# Reading an antibody interface with a Fibrobacter DUF4258 protein

The target, a DUF4258 domain-containing protein from Fibrobacter (possibly one domain of it): MNIKISEHAKQRMDERGVSEEQVRNFFDSNEPISYWKISDFDNSVILVDTVFDGCKFRLVYNALTDTLITLFPRR

The starting antibody Fv: VH: QVQLQQSGPRLVRPSQTLSLTCAISGDSISNGKALWSWIRQSPSRGLEWLGRTHGNPDWDNDYAVSVKSRITVNPDTSRNQFTLQLNSVTPEDTALYYCARGEVNLGSRRRVFGDYWGQGTLVTVSS VL: QSALTQPASVSGSPGQSITISCTGTSSDIGGGFFVNWYQQHPDKAPKVLLYEVSKRASGVSSRFSGSKSGNTASLTISGLQAEDQADYHCSSAAGGNTWVFGGGTKLTVL

Predicted structure:
């Protein structure tokens, strides 16, 4: 499956050193998910926590459109 | 094969705490691929989702507004089980209580809530 | 209090198609696509039929289909069979990261 990556997400990924390959591998993997919830603001949006290169991120993913909307680092 | 086995008392007096346990076999409560819920069923209200745990004690649980002030769902990773505690019960809490698993699989885009259910425990709240 | 409205009962004859509606609000059914349908036979736990509006759970016949428009989700059962006689429940994700159910529909096969 080919997840879509928004222009906004590409911008955030570039700023954080996260590649499109890392994002695609995460969404195509059978790896366990450490945390998952539906957004309080949109029932189509899933917040997913993961690690890229030892850094924690929260991914904002629209499950209806299969699109990564944005991501941001977490502590 | 995943199985959810419920246990707990079937009669609880008003004002007491209802406590139920759901033991998991064939899966791990902390597998990172599931959400674990309590649901109840009564003739007057039908099915009613009460709350869930992610199986990680470091993460916040989510609870239905109607019971949020009285409910606790506790994961126990060492015993591979989770519990329901519902405080200050009244006869309106009389219901058939179920535990259930919800699969989360992003790789296949499969998010199936209630793919396995416990056998049900009928709890009567009466003096 | 069920947050989602279903008809109390529906009936049909073997071989017919029937549709069960589930109506909510923009905060649940209208606000996303985490909408499920469950079948429940007497004295049994519910069994998931459909998830994410229209996706069939493992082992579920293609006679079961789902759709949604606005605030209303629909379950359609085609080629109705005697064993389809059961209670049917809808559910949806709702605001505040919660879940809600419909009141249930008793399907009678005549």
């Amino acid at each position: 499956m080919n997840i879509k990556i928004s222009e906004h997400a590409k911008q955030r990924m570039d700023e954080r050193g996260v590649s499109e390959e890392q994002v695609r591998n995460f969404f195509d993997s059978n790896e366990p998910i450490s945390y998952w919830k539906i957004s309080d603001f949109d029932n189509s949006v899933i917040l997913v926590d993961t690690v890229f290169d030892g850094c924690k991120f929260r991914l904002v993913y629209n499950a209806l459109t299969d699109t990564l909307i944005t991501l941001f680092p977490r502590r | 094969q995943v199985q959810l086995q419920q246990s707990g008392p079937r009669l609880v007096r008003p004002s007491q705490t209802l406590s139920l346990t759901c033991a998991i076999s064939g899966d791990s409560i902390s597998n990172g691929k599931a959400l674990w819920s309590w649901i109840r069923q009564s003739p007057s209200r039908g099915l009613e989702w009460l709350g869930r745990t992610h199986g990680n004690p470091d993460w916040d649980n989510d609870y239905a507004v109607s019971v949020k002030s009285r409910i606790t769902v506790n994961p126990d990773t060492s015993r591979n089980q989770f519990t329901l505690q519902l405080n200050s019960v009244t006869p309106e809490d009389t219901a058939l209580y179920y535990c259930a698993r919800g699969e989360v699989n992003l790789g296949s885009r499969r998010r199936v809530f209630g793919d396995y259910w416990g056998q049900g425990t009928l709890v009567t709240v009466s003096s | 209090q069920s947050a989602l409205t279903q008809p109390a009962s529906v009936s049909g004859s073997p071989g017919q198609s029937i549709t069960i509606s589930c109506t909510g609000t923009s905060s649940d059914i209208g606000g996303g696509f985490f909408v499920n349908w469950y079948q429940q036979h007497p004295d049994k736990a519910p069994k998931v039929l459909l998830y994410e509006v229209s996706k069939r759970a493992s082992g579920v016949s293609s006679r079961f289909s789902g759709s949604k428009s606005g605030n209303t989700a629909s379950l359609t059962i085609s080629g109705l069979q005697a064993e389809d006689q059961a209670d049917y429940h809808c559910s949806s994700a709702a605001g505040g990261n919660t879940w809600v159910f419909g009141g249930g529909t008793k399907l009678t096969v005549l």

Antibody residues carry the prefix H: for the heavy chain or L: for the light chain, and target residues carry none. Numbering is sequential along each chain.

The site includes strand residues Ser34 to Ile38, Ile46 and Asp49, and helix residues Phe26 to Asp28. Loops contribute Asn30, Ile33, Asn43, Ser44, Ala63, Leu64 and Asp66, among others. Each variant is compared with the parent sequence, the best design up to that point. All structures and outcomes here are predictions, with no measurements behind them.

## H:W59Y

Problem: H:Trp59 in CDR-H2 rests against Tyr35. What happens when tyrosine takes its place?

Solution: Predicted affinity rises sharply, and this variant becomes the parent sequence. H:Tyr59 keeps the Tyr35 contact, touches Ser34 and hydrogen-bonds to Asp49, while several contacts shift elsewhere. The likely advantage is that tyrosine preserves aromatic packing while placing a hydroxyl within reach of the target's carboxylate.

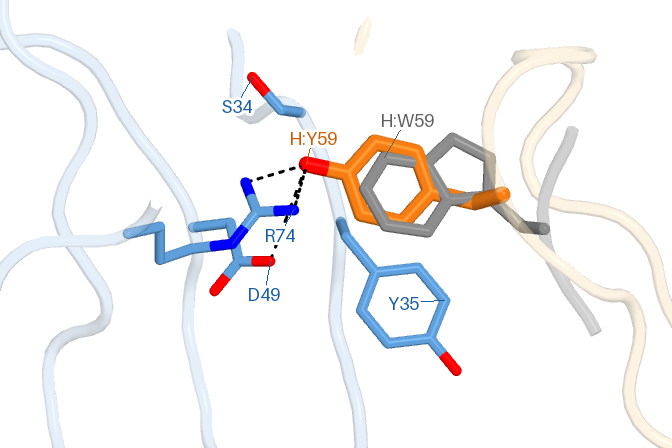
H:W59Y, with the old side chain in gray, the new one in orange, and target residues Ser34, Tyr35, Asp49 and Arg74 in blue. The close-ups each come from a single predicted structure, whose polar contacts are dashed; only those that persist from model to model count as bonds in the text.

## L:F33L

Problem: L:Phe33 in CDR-L1 lies against Ser44, Ala63 and Leu64. How does leucine fare here?

Solution: The replacement is predicted to be tolerated, with no clear gain, so the parent sequence stays. Leucine covers the same three residues and adds a hydrogen bond from its backbone to Ser44. This largely nonpolar patch apparently does not require an aromatic ring.

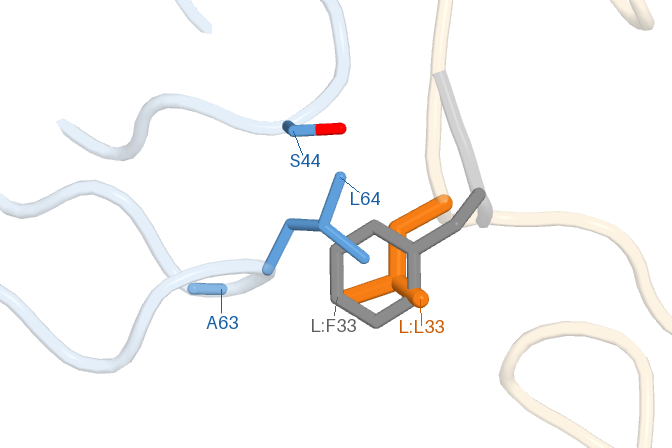
L:F33L beside target residues Ser44, Ala63 and Leu64.

## H:K33S and L:F33I

Problem: H:Lys33 in CDR-H1 touches Pro32, and L:Phe33 covers Ser44, Ala63 and Leu64. What follows if they become serine and isoleucine, respectively?

Solution: The pair is predicted to be advantageous, and both replacements are carried forward. H:Ser33 hydrogen-bonds to the backbone of target Ile33, and its own backbone bonds to Trp36, although H:His54 loses its Trp36 contacts. L:Ile33 retains the packing and adds a backbone hydrogen bond to Ser44. Smaller side chains may let the loops settle more closely, but neither replacement can be credited alone.

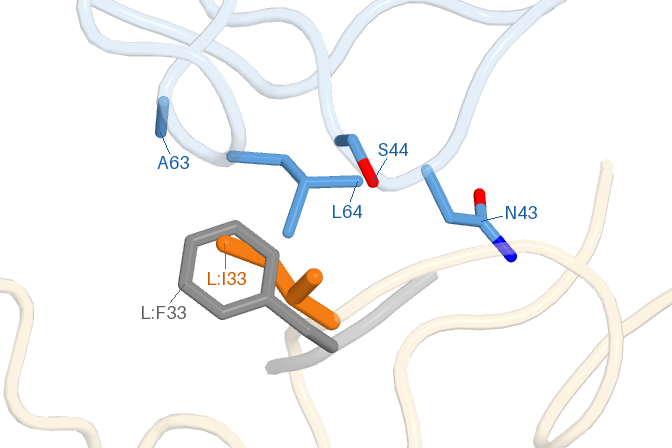
L:F33I beside target residues Asn43, Ser44, Ala63 and Leu64.

## H:L35Q

Problem: H:Leu35 in CDR-H1 leans on Trp36. What does a change to glutamine do?

Solution: Predicted affinity rises, and H:Gln35 joins the parent sequence. It still meets Trp36 and also hydrogen-bonds to that residue's backbone. A side chain with a nonpolar stem and a polar tip plausibly suits a spot where an aromatic ring lies beside exposed backbone.

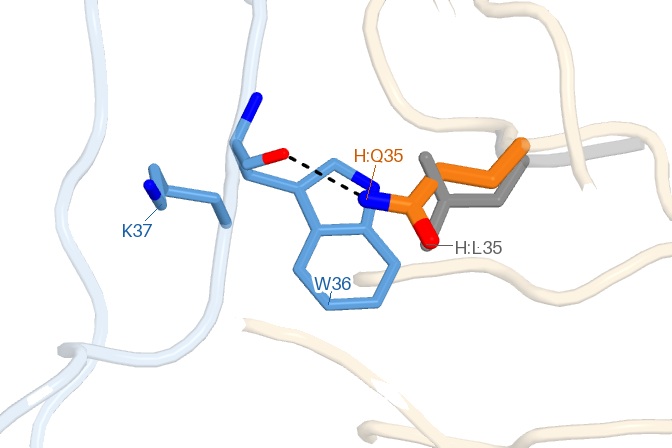
H:L35Q beside target residues Trp36 and Lys37.

## H:Q35E

Problem: H:Gln35 touches Trp36 and bonds to its backbone. How does glutamate, similar in shape but negatively charged, compare?

Solution: Predicted affinity is about level, and glutamine is retained. Glutamate stays against Trp36 without the hydrogen bond, and the bond from L:Asn97 to the Ile38 backbone also disappears. This suggests that shape and polarity matter more at H:35 than that particular bond to Trp36.

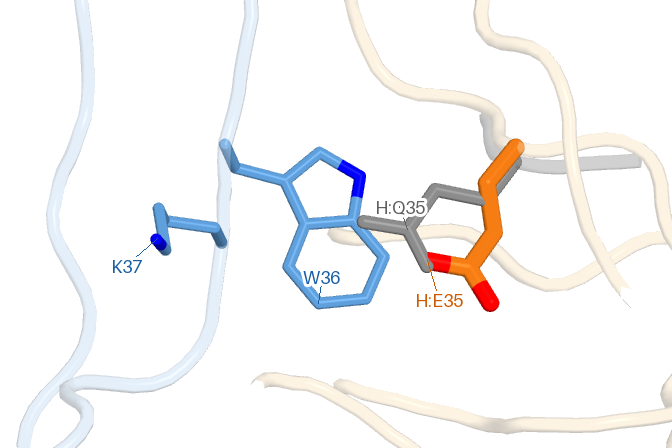
H:Q35E beside target residues Trp36 and Lys37.

## L:N97Y

Problem: L:Asn97 in CDR-L3 contacts Lys37 and hydrogen-bonds to the Ile38 backbone. What is the effect of a bulkier tyrosine?

Solution: Tyrosine is predicted to be tolerated, leaving the parent sequence as it is. The Ile38 bond is lost, but the new residue lies against Lys37 and Asp40, and the L:Gly96 backbone bonds to Asp40. The gains and the loss may roughly cancel.

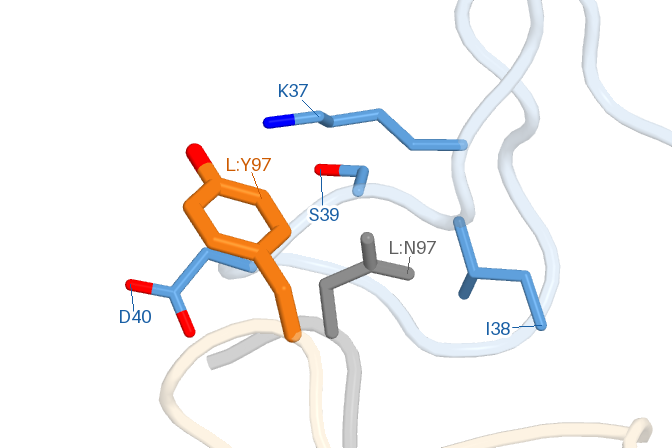
L:N97Y beside target residues Lys37, Ile38, Ser39 and Asp40.

## H:N105D and L:I33R

Problem: H:Asn105 in CDR-H3 only grazes Asn30. L:Ile33 covers Ser44, Ala63 and Leu64, and its backbone bonds to Asn43 and Ser44. What if they become aspartate and arginine, respectively?

Solution: Together they are predicted to be damaging, and neither is kept. H:Asp105 remains peripheral, near Ser29 and Asn30. L:Arg33 still reaches Ala63 and Leu64 but loses Asn43 and Ser44, and L:Gly31 also loses its bond to Asn43. A long, charged side chain may unseat CDR-L1, though the aspartate could share the blame.

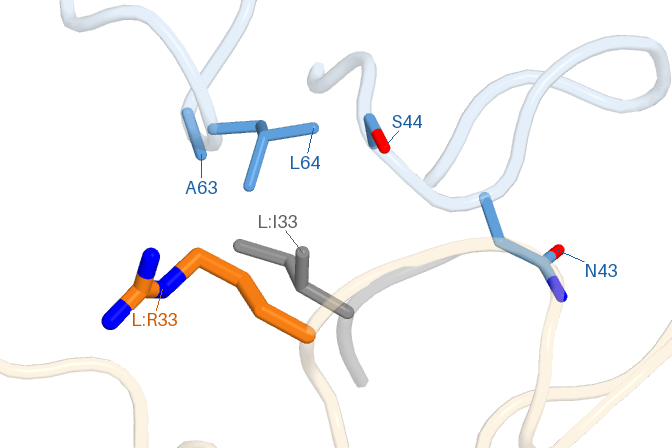
L:I33R beside target residues Asn43, Ser44, Ala63 and Leu64.

## H:E103R

Problem: H:Glu103 in CDR-H3 makes only glancing contact with Trp36. Does reversing its charge with arginine matter?

Solution: There is little change in predicted affinity, and the parent sequence stands. Arginine likewise just brushes Trp36, so the position probably contributes too little for either charge to be preferred.

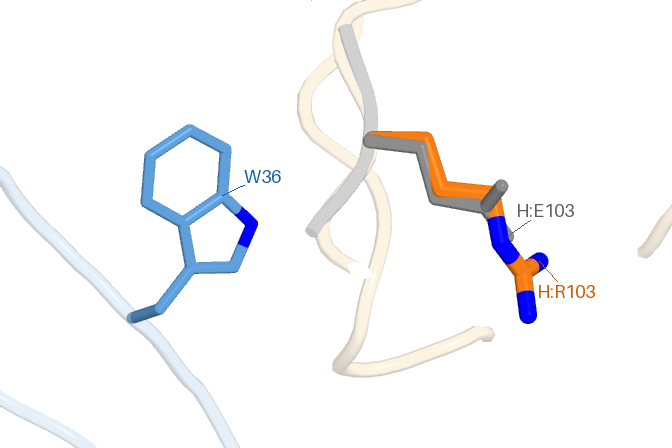
H:E103R beside target residue Trp36.

## L:N97F

Problem: L:Asn97 touches Lys37 and bonds to the Ile38 backbone. What about phenylalanine, whose side chain has no polar group?

Solution: This replacement is predicted to be tolerated but is not adopted. Phenylalanine gives up the Ile38 bond and spreads across Lys37, Ser39 and Asp40. Nearby, H:Asp62 forms a salt bridge with Lys37 and the L:Gly96 backbone bonds to Asp40. As with tyrosine, broader contact seems only to repay what is lost.

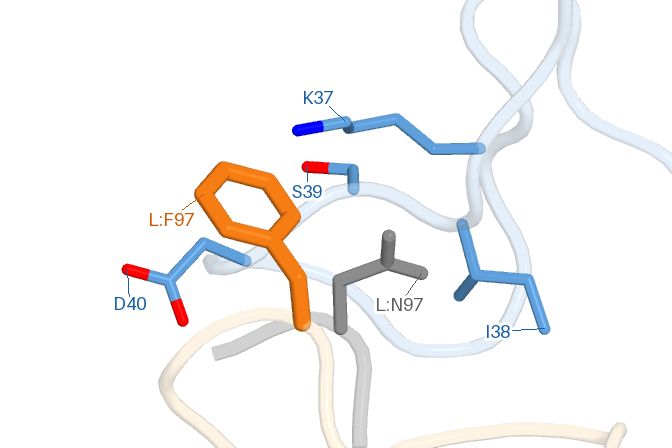
L:N97F beside target residues Lys37, Ile38, Ser39 and Asp40.

## H:R111G

Problem: H:Arg111 in CDR-H3 lies against Ile46. What happens when glycine removes the side chain?

Solution: Predicted affinity holds roughly steady, and arginine stays in the parent sequence. Glycine makes no lasting target contact, but H:Val104 now meets Ile46 and H:Leu106 meets Tyr61. These hydrophobic neighbors may compensate for the missing side chain.

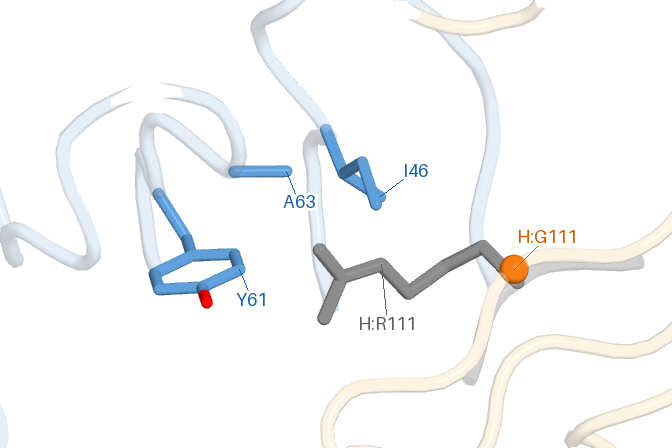
H:R111G with target residues Ile46, Tyr61 and Ala63.

## H:R109G

Problem: H:Arg109, also in CDR-H3, touches Met1, Phe27 and Asp66, with a hydrogen bond to the Phe27 backbone and a salt bridge to Asp66. How does glycine fare at this position?

Solution: Predicted affinity falls, and the variant is set aside. All of these contacts vanish, and none appears elsewhere. Arginine probably suits this spot because its long stem packs while its charged tip satisfies both a backbone carbonyl and a carboxylate.

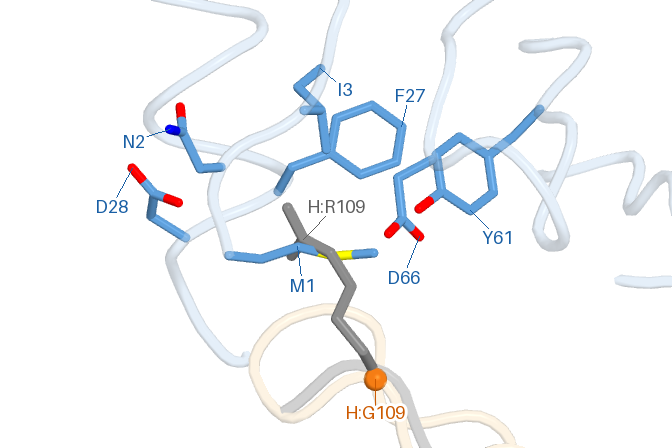
H:R109G with surrounding target residues, including Met1, Phe27, Asp28 and Asp66.

## H:G32V

Problem: H:Gly32 in CDR-H1 skims the target from Ile33 to Trp36. What does adding a valine side chain do?

Solution: The replacement is predicted to be damaging, so glycine remains. Valine packs against target Ile33, H:Asn56 bonds to the Ser34 backbone, and L:Ala93 touches Ile38. These added contacts do not explain the decline. One possibility is that a branched residue strains a loop shape that glycine adopts easily.

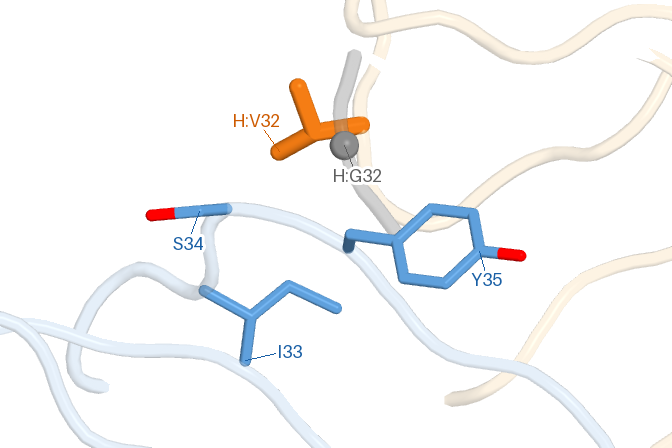
H:G32V beside target residues Ile33, Ser34 and Tyr35.

## L:G31D

Problem: L:Gly31 in CDR-L1 shares a backbone-to-backbone hydrogen bond with Asn43. How does the design respond to aspartate here?

Solution: Aspartate is predicted to be tolerated, and the parent sequence is unchanged. It loses the Asn43 bond and only brushes Ser44, while L:Ile33 loses its bond to Ser44 and L:Phe34 gains contact with Ala63. The loop's remaining contacts may be enough to hold it in place.

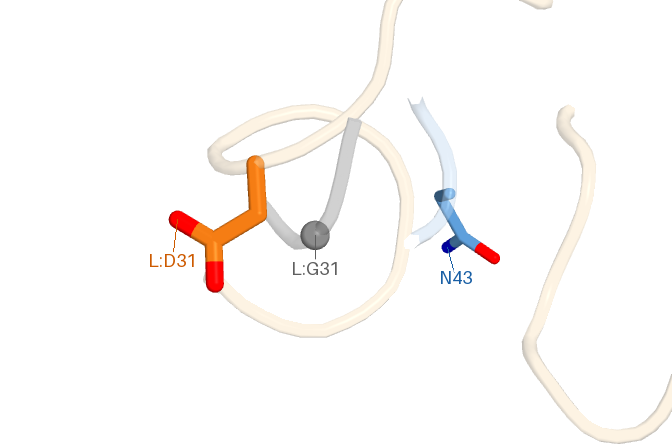
L:G31D beside target residue Asn43.

## L:S27N

Problem: L:Ser27 in CDR-L1 hydrogen-bonds through its backbone to Asn43. Does asparagine make a difference?

Solution: Predicted affinity scarcely moves, and serine is kept. The same bond persists, presumably because either residue can supply the backbone group involved.

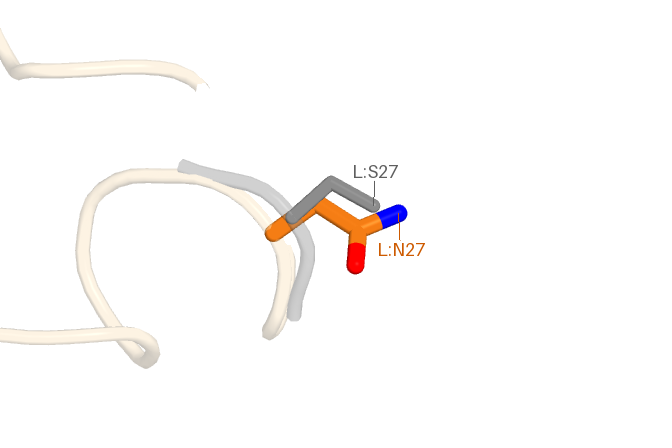
L:S27N, with no target residue close enough to be drawn.

## H:S33K and H:R111Y

Problem: H:Ser33 bonds through its backbone to Trp36, and H:Arg111 rests on Ile46. What results from lysine at the first position and tyrosine at the second?

Solution: The pair is predicted to be tolerated, without displacing the parent sequence. H:Lys33 keeps the Trp36 bond, adds hydrogen bonds to Asn30 and Glu31, and touches target Ile33. H:Tyr111 covers Ile46, Tyr61 and Ala63. The extra contacts bring no clear predicted benefit, perhaps because burying polar groups has a cost or because the two replacements offset each other.

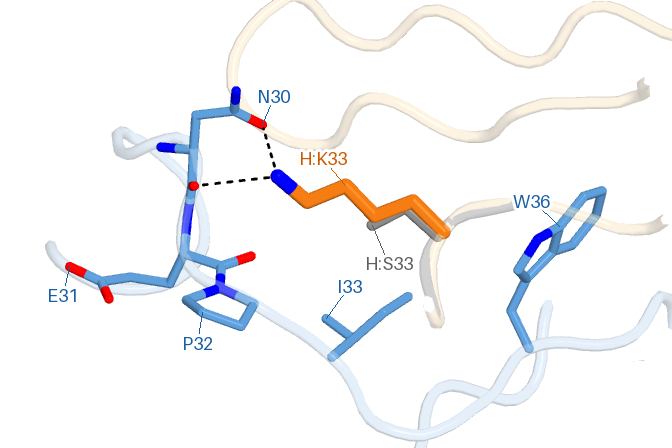
H:S33K beside target residues Asn30, Glu31, Pro32, Ile33 and Trp36.

## The design with H:W59Y, H:K33S, H:L35Q and L:F33I

The best design overall: VH: QVQLQQSGPRLVRPSQTLSLTCAISGDSISNGSAQWSWIRQSPSRGLEWLGRTHGNPDYDNDYAVSVKSRITVNPDTSRNQFTLQLNSVTPEDTALYYCARGEVNLGSRRRVFGDYWGQGTLVTVSS VL: QSALTQPASVSGSPGQSITISCTGTSSDIGGGIFVNWYQQHPDKAPKVLLYEVSKRASGVSSRFSGSKSGNTASLTISGLQAEDQADYHCSSAAGGNTWVFGGGTKLTVL

Its predicted binding is far better than that of the starting antibody, and its interface is modelled with confidence.

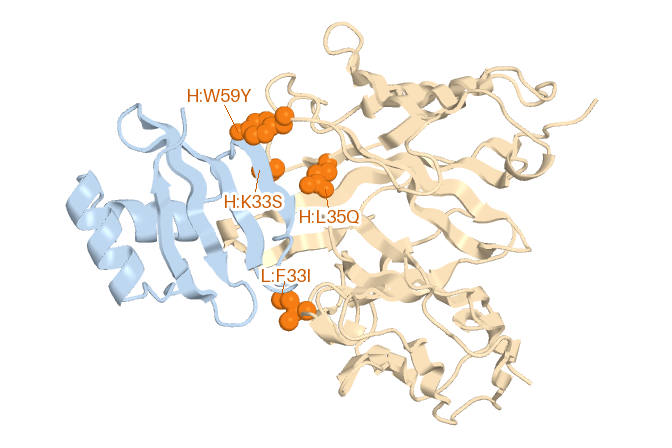
The whole final complex, with the target in pale blue, the antibody in pale orange, and side chains that differ from the start as orange spheres.

## What this target wants from a binder

Along the Tyr35 and Trp36 strand, the predictions favor side chains that combine packing with a polar tip. Tyrosine at H:59 is the clearest case, resting on Tyr35 and bonding to Asp49 and Arg74 in the final model. At H:35, glutamine is preferred to leucine, and glutamate does about as well as glutamine. Near the helix, the models favor keeping H:Arg109 for Phe27 and Asp66, with H:Leu106 lying against Phe26 and Phe27.

In the light chain, the predictions favor a hydrophobic residue at L:33 against Ala63 and Leu64, with the best result coming from isoleucine paired with H:Ser33. Backbone hydrogen bonds hold Asn43 and Ser44, while the aromatic L:Phe34 and L:Trp99 cover Ile38.

The replacements tried at H:103, H:111, L:27, L:31 and L:97 leave predicted affinity about where it is, even when they add contacts. The predictions argue against removing the H:Arg109 side chain, putting valine in place of H:Gly32, or combining L:I33R with H:N105D.